# Fitting a minibinder to the helical surface of NrdR

This site on NrdR, a transcriptional repressor from Cyanophyceae, mixes nonpolar side chains with charged groups and exposed backbone. A binder has to cover the greasy surface while leaving the polar groups either a partner or access to water.

The target sequence is: MQCPSCQHTDSRVLESRSADTGRSVRRRRECLNCEFRFTTYERVETVPITVLKRNGNREAFNRGKLLHGLLRACDKTGLEPSRLELVVDELELELQSRSGREVSSKDIGELALQHLAGMSDVAYIRFASVYRQFQSVADFVATLDGLNRKPKGKSLAAAAAPS

The starting minibinder, 90 residues long, is: MSDLEKLLKFFKKVESEFEHENPYFYEIVKVLIKKAKKAKPEELEELIKLFIIIAFVVLNDKQTEKYTNILKEIFGEEYIERLKKQSFHN

Modelled complex:
Amino acid sequence: MQCPSCQHTDSRVLESRSADTGRSVRRRRECLNCEFRFTTYERVETVPITVLKRNGNREAFNRGKLLHGLLRACDKTGLEPSRLELVVDELELELQSRSGREVSSKDIGELALQHLAGMSDVAYIRFASVYRQFQSVADFVATLDGLNRKPKGKSLAAAAAPS
Amino acid sequence: MSDLEKLLKFFKKVESEFEHENPYFYEIVKVLIKKAKKAKPEELEELIKLFIIIAFVVLNDKQTEKYTNILKEIFGEEYIERLKKQSFHN
Repeated sequence: MQCPSCQHTDSRVLESRSADTGRSVRRRRECLNCEFRFTTYERVETVPITVLKRNGNREAFNRGKLLHGLLRACDKTGLEPSRLELVVDELELELQSRSGREVSSKDIGELALQHLAGMSDVAYIRFASVYRQFQSVADFVATLDGLNRKPKGKSLAAAAAPS
Repeated sequence: MSDLEKLLKFFKKVESEFEHENPYFYEIVKVLIKKAKKAKPEELEELIKLFIIIAFVVLNDKQTEKYTNILKEIFGEEYIERLKKQSFHN
């Protein structure tokens, strides 16, 4: 780690502790050349995710925007905001694990719907109605019928593996 | 009057109130009426849950509360609250 004072690359770690709720490591360092003391943060590298919108436009993935949409969909459902934050965390991890760094807004929405399907029927349908932009009453009703015929089994692996 | 007949009467009342106000919801209620006419008694709870979900998705809070309260008057508060809870928490 290059010293900010003299640009020497060798330093010793005096102290380490968790930061940002465990997402980074804060280290206090001392330069081996000039004894200047400085603080560094070490975190898992993340790369920007590009979202391809339905209109063809591109924008950076914004977890705050997704979280806001989930909070609105789950309003008055009794789901705690902390559960929705976990959904966003899991979704971000999945997006970061992909070899490509471009994802359609459709794919993001479908991943979010998969998480909501195990949590609340109302939240699922509210999010789906906005997100999929239902073009007909038939699309809306088909979504509702599918939800009622599929118990939570697609998110629960209680039965033996299918052949 | 059977519970399905009570539900069908309720859906027809909702249909008449929305014919010119919310065309999207009006068409959904027409689908619910068709389902209720062909429904078996064991399908009653499914139809009530469908209406509850649709109301929360499509209607504003005031309208949703209005129709939820009417359902409670018809079928009982504890019964409707149980179905509502099942729709909100799995």

All structures and effects on binding described here come from computation, with no experiment behind them. Each mutant is made from, and compared with, the best design so far, called the template.

Initially, binder helices 2 and 3 cover the target's Ile125, Val137, Phe140, Val141 and Leu144. Binder Lys35 and Asp61 form salt bridges with target Asp145 and Lys76, respectively, while helix 5 and the tail lie near target Thr77 and Val122.

## Helix 5 against target Val122

Ser87Val is predicted to make binding stronger. In helix 5, the binder's serine makes backbone-to-backbone hydrogen bonds with target Asp121 and Val122. Valine keeps these and also packs against Val122, so the gain plausibly comes from burying more nonpolar surface. This mutant becomes the template.

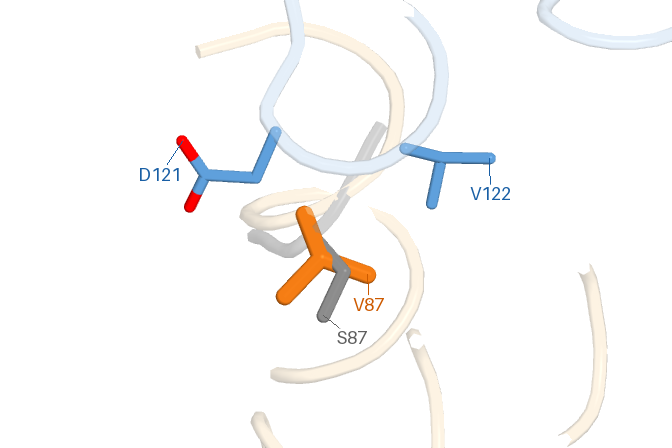
Ser87Val beside target Asp121 and Val122, with the old side chain in gray, the new one in orange and target residues in blue. The close-ups each come from a single predicted structure, whose polar contacts are dashed; the text goes by what most predictions agree on, which may be fewer bonds.

Next door comes Phe88Leu, modelled as binding far more tightly than the template. Leucine, like phenylalanine, rests against target Thr77 and Val122 and hydrogen-bonds through its backbone to Ser120. The new contacts appear elsewhere: binder Phe56 meets target Val122 and forms a backbone hydrogen bond to Arg126, and binder His89 reaches target Leu79. The smaller side chain may let the surrounding binder settle closer. The change is carried forward.

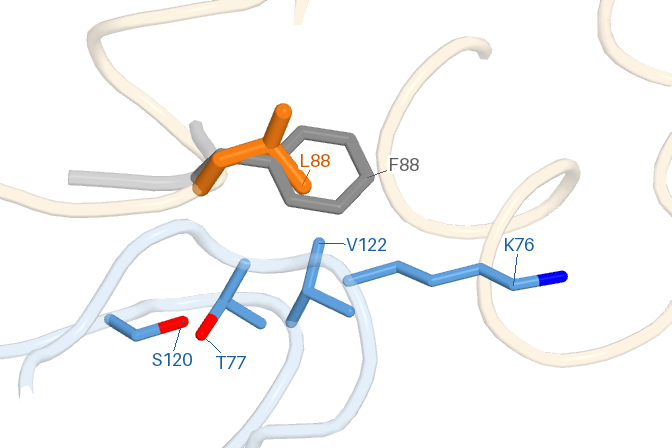
Phe88Leu with target Lys76, Thr77, Ser120 and Val122.

## Helices 2 and 3 along the nonpolar patch

Given Leu50Gln, the mutant is expected to surpass the template in binding NrdR. Leucine at this helix 3 position touches target Leu144. Glutamine preserves that contact and adds a hydrogen bond to target Asp145, while binder Ile53 gains contact with Leu144. A polar amide on a short hydrocarbon stem seems to suit this border between greasy and charged surface. Gln50 joins Val87 and Leu88 in the template.

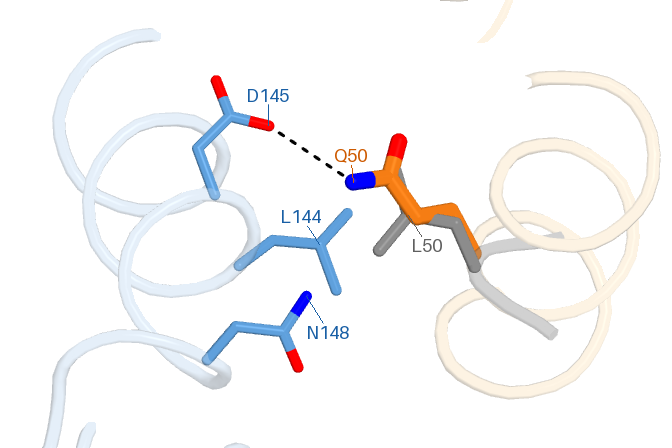
Leu50Gln with target Leu144, Asp145 and Asn148.

On this prediction, Ile28Leu would leave binding about the same. Either isomer reaches from helix 2 to target Val137 and Phe140, suggesting that this spot tolerates a shifted branch point. Ile28 stays.

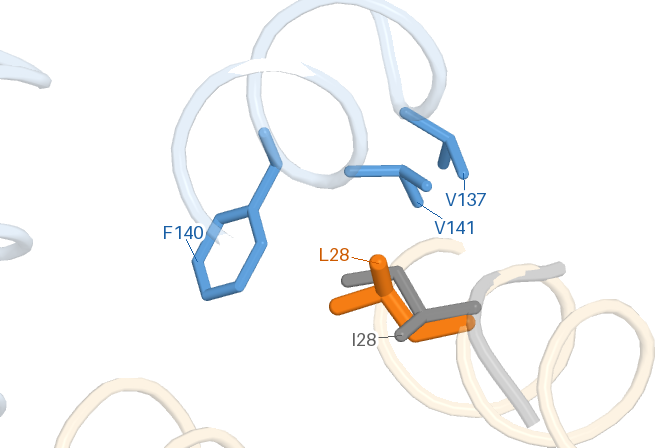
Ile28Leu with target Val137, Phe140 and Val141.

## The rim and the surface around target Val122

Glu46Ile is computed to be probably indistinguishable from the template. The helix 3 glutamate only grazes target Asn148, as does isoleucine, which presumably buries too little surface there to help. The change is not kept.

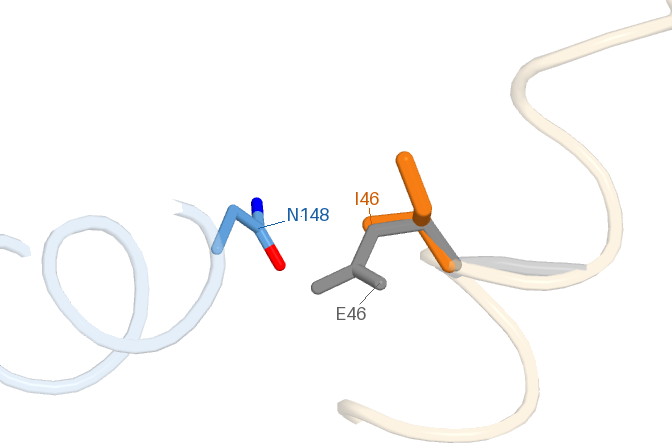
Glu46Ile with target Asn148.

With Gln86Ser, the mutant is expected to match the template. Both side chains, on helix 5, make only marginal contact with target Asp121. Binder Asn90 gains a backbone hydrogen bond to target Arg83, but this brings no evident benefit, and Gln86 stays.

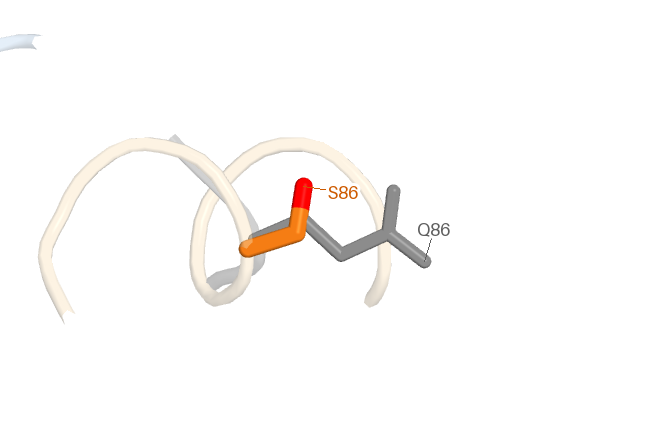
Gln86Ser, with no target residue near enough to be drawn.

The prediction for Phe56Gln is essentially unchanged binding. Glutamine retains this helix 3 residue's packing against target Val122 and its backbone hydrogen bond to Arg126, so the ring appears dispensable. Binder Asp61 loses its packing against target Lys76 at no apparent cost. The template keeps Phe56.

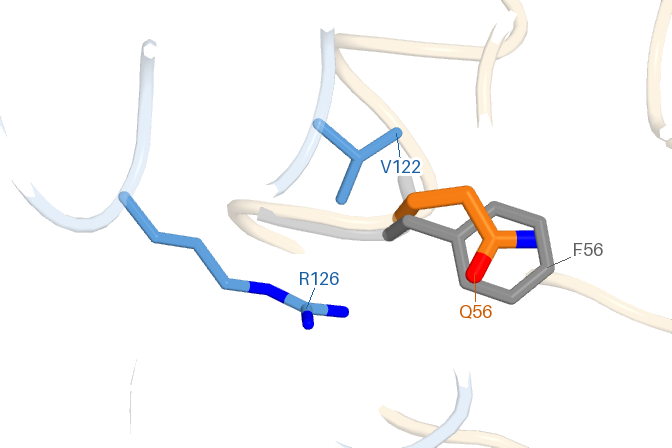
Phe56Gln with target Val122 and Arg126.

## Helix 3 and its surroundings

Ile53Leu is modelled as binding more loosely than the template. Isoleucine sits in helix 3 among target Asp121, Val122, Ile125 and Leu144, and leucine touches the same residues. However, binder Gln50 loses its hydrogen bond to target Asp145, and binder Leu88 loses contact with target Val122. Moving the branch point in this enclosed space may shift how the binder sits. Ile53 is retained.

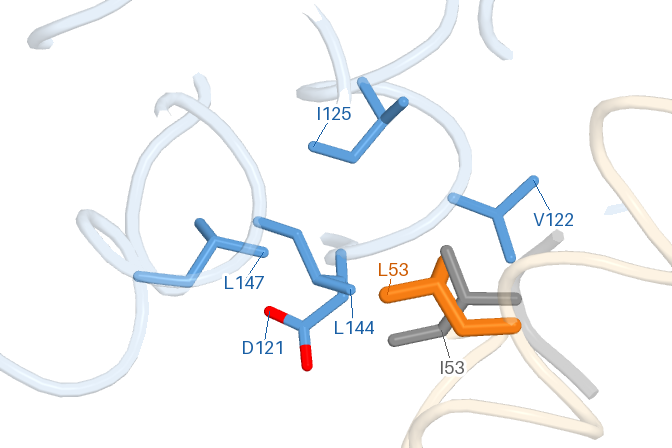
Ile53Leu with target Asp121, Val122, Ile125, Leu144 and Leu147.

Given Val58Ile, binding is expected to equal that of the template. The helix 3 valine already leans on target Phe140, and isoleucine's extra carbon finds no new partner. Val58 stays.

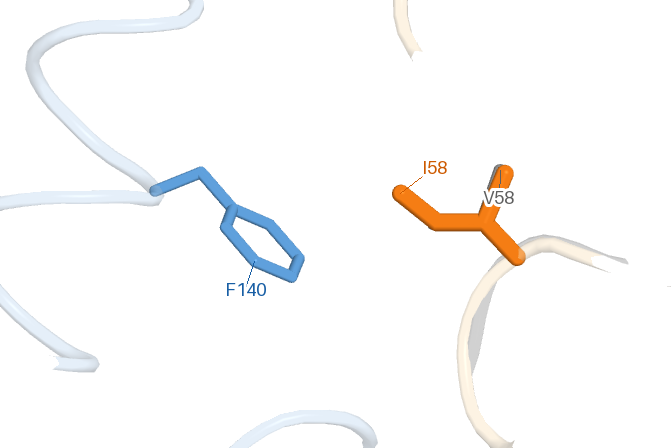
Val58Ile with target Phe140.

Back on helix 5, Gln86His is predicted to make no real difference. Glutamine's glancing contact with target Asp121 gives way to a histidine with no persistent partner. Together with the serine mutant, this suggests that position 86 contributes little, and the template is unchanged.

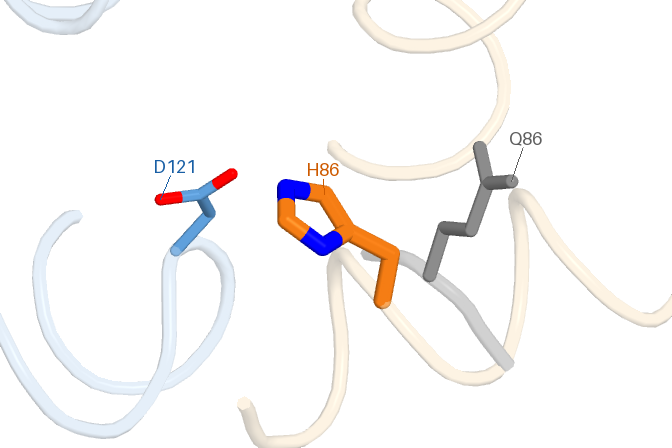
Gln86His with target Asp121.

Phe56Tyr comes out level with the template in the calculation. Adding a hydroxyl to the ring preserves the contact with target Val122 and the backbone hydrogen bond to Arg126, but supplies no new interaction. It is not adopted.

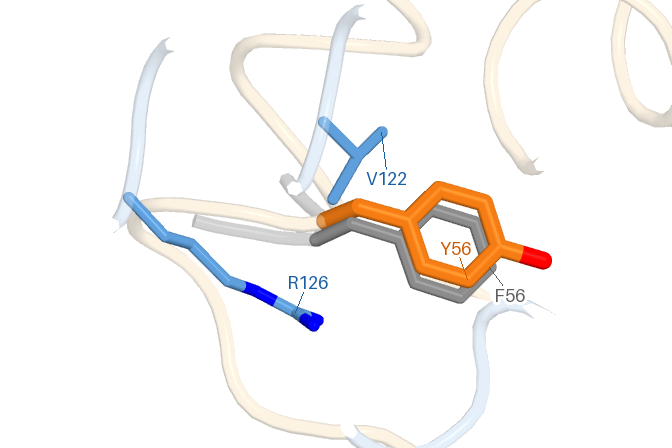
Phe56Tyr with target Val122 and Arg126.

With Phe56Asn, the mutant is expected to bind about as well as the template. Even this small polar residue maintains the contacts with target Val122 and Arg126. A hydrogen bond made through the backbone needs no particular side chain, which may explain the tolerance here. Phe56 remains.

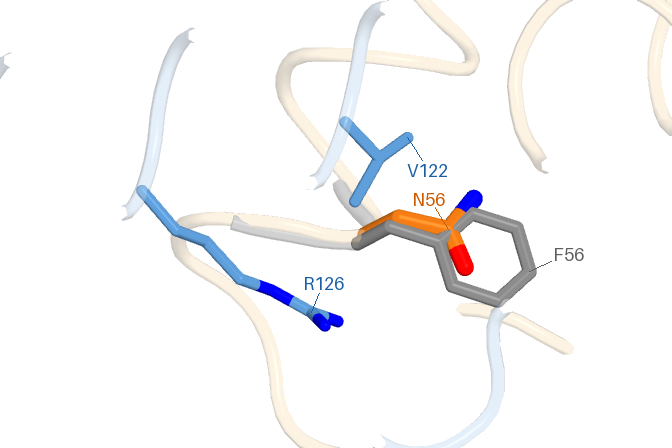
Phe56Asn with target Val122 and Arg126.

## Across the face of helices 2 and 3

On this prediction, Tyr24Leu would leave binding much as it is. Leucine takes over the helix 2 tyrosine's contacts with target Val137 and Phe140. Binder Ile28 loses contact with Val137, and binder Ile54 and Val57 with Phe140. The contacts do not explain why these losses carry no clear penalty. Tyr24 stays.

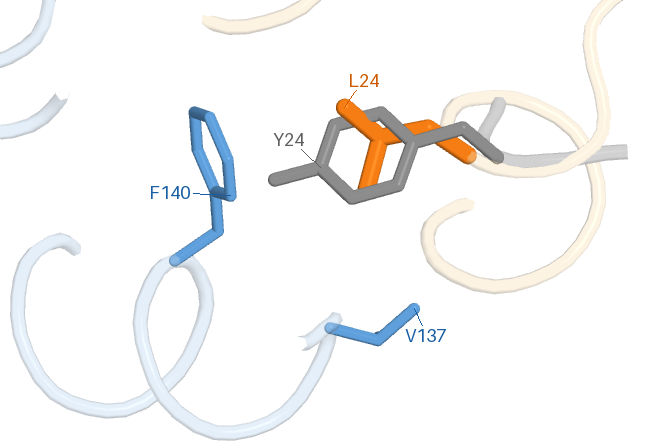
Tyr24Leu with target Val137 and Phe140, the old binder overlaid on the new pose.

Glu42Lys is probably indistinguishable from the template in predicted binding. Neither residue at this helix 3 position keeps in contact with the target, so the reversed charge likely faces solvent. The change is set aside.

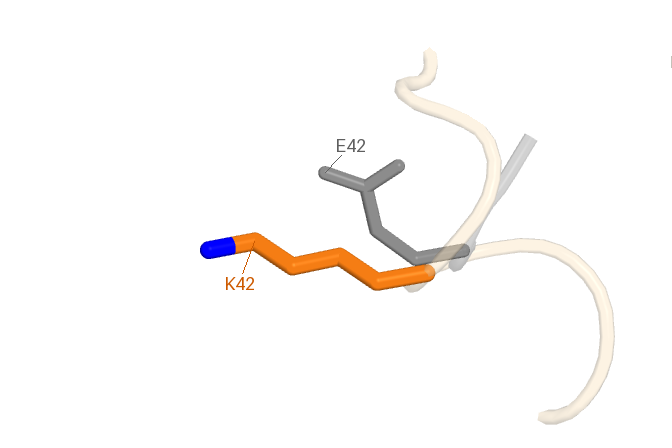
Glu42Lys, with no target residue close enough to show.

Given Ile53Tyr, the mutant is expected to fall far short of the template in binding. Isoleucine nestles among target Asp121, Val122, Ile125 and Leu144, whereas the tyrosine mutant cannot be placed reliably on the target. A large ring with a polar tip may not fit this space, although no dependable contacts are available to confirm that. Ile53 is kept.

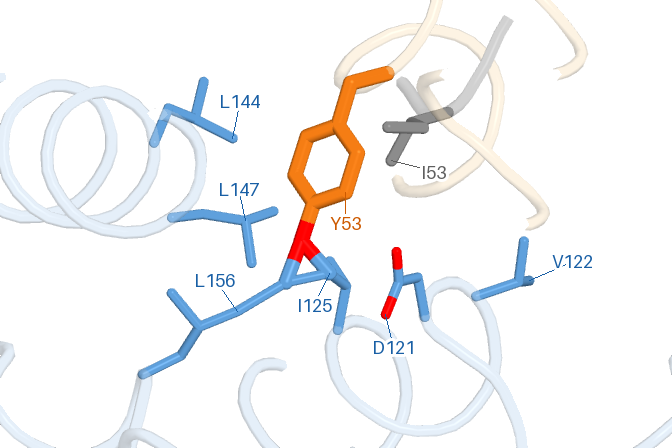
Ile53Tyr with target residues including Asp121, Val122, Ile125 and Leu144.

Glu46Lys is predicted to leave binding about the same. Lysine lies against target Asn148, which glutamate only brushes, but fuller contact with this polar rim residue appears to be worth little. Glu46 stays.

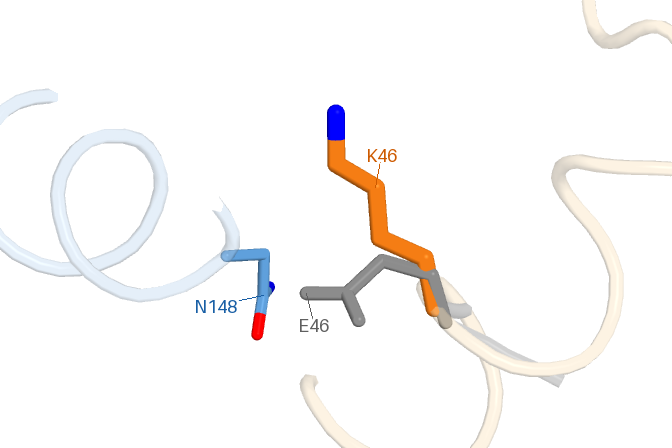
Glu46Lys with target Asn148.

Tyr24Phe is modelled as roughly on a par with the template. The ring covers target Val137 and Phe140 with or without its hydroxyl. Since leucine also serves, nonpolar contact seems sufficient here. The template keeps Tyr24.

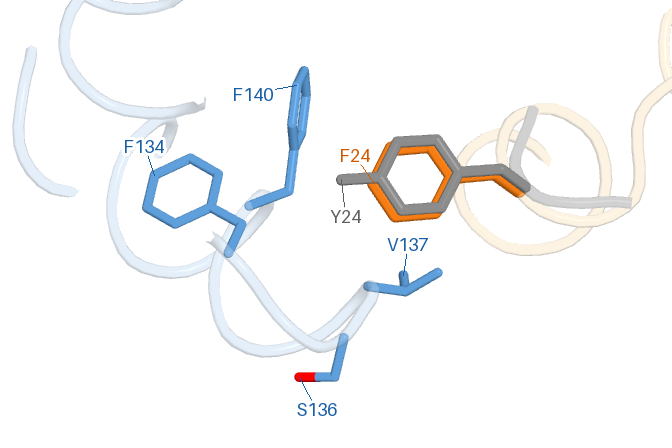
Tyr24Phe with target Phe134, Ser136, Val137 and Phe140.

With Glu46Ala, binding is expected to equal the template's. Alanine, like glutamate, scarcely reaches target Asn148. Acidic, basic, branched and small side chains all fare alike, as would be expected at a peripheral position, and the change is not kept.

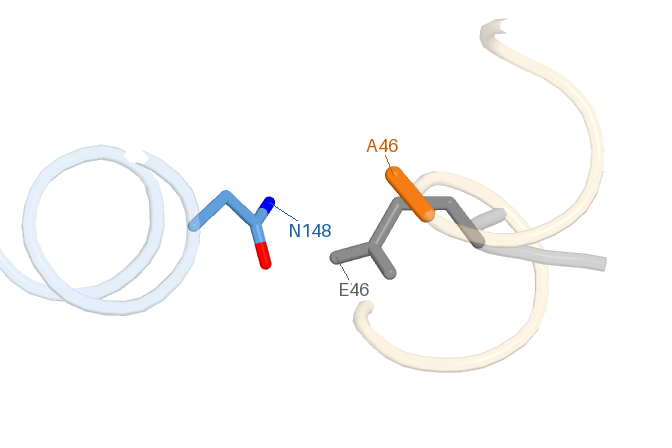
Glu46Ala with target Asn148.

## The interface as a whole

The best design carries Ser87Val, Phe88Leu and Leu50Gln. It is predicted to bind far better than the starting design, and its interface is modelled with confidence.

Its sequence is: MSDLEKLLKFFKKVESEFEHENPYFYEIVKVLIKKAKKAKPEELEELIKQFIIIAFVVLNDKQTEKYTNILKEIFGEEYIERLKKQVLHN

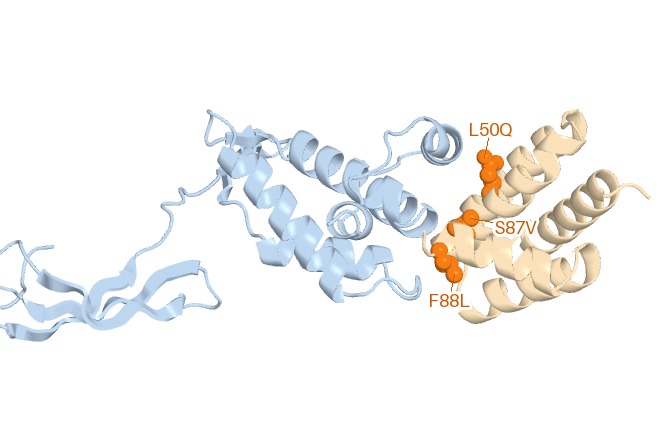
The whole final complex, with the target in pale blue, the binder in pale orange and the side chains that differ from the start as orange spheres.

The predictions favor compact nonpolar side chains around target Val122: valine over serine at binder position 87, leucine over phenylalanine at 88, and isoleucine at 53. Shape appears to matter especially at 53, where even leucine is disfavored and tyrosine much more so. At binder position 50, where target Leu144 adjoins Asp145, they favor glutamine, which can both pack and hydrogen-bond.

Binder positions 24, 28, 31, 54, 57 and 58 cover the nonpolar patch around target Phe140, flanked by salt bridges from binder Lys35 and Asp61. Of these, only 24, 28 and 58 are varied, and each accepts the nonpolar alternatives tried. Binder position 56 keeps its contacts with either aromatic or amide side chains, and the changes at peripheral positions 42, 46 and 86 offer no predicted gain. Overall, the predictions favor preserving the nonpolar face, giving target Asp145 a polar partner, and avoiding bulky rings at binder positions 53 and 88.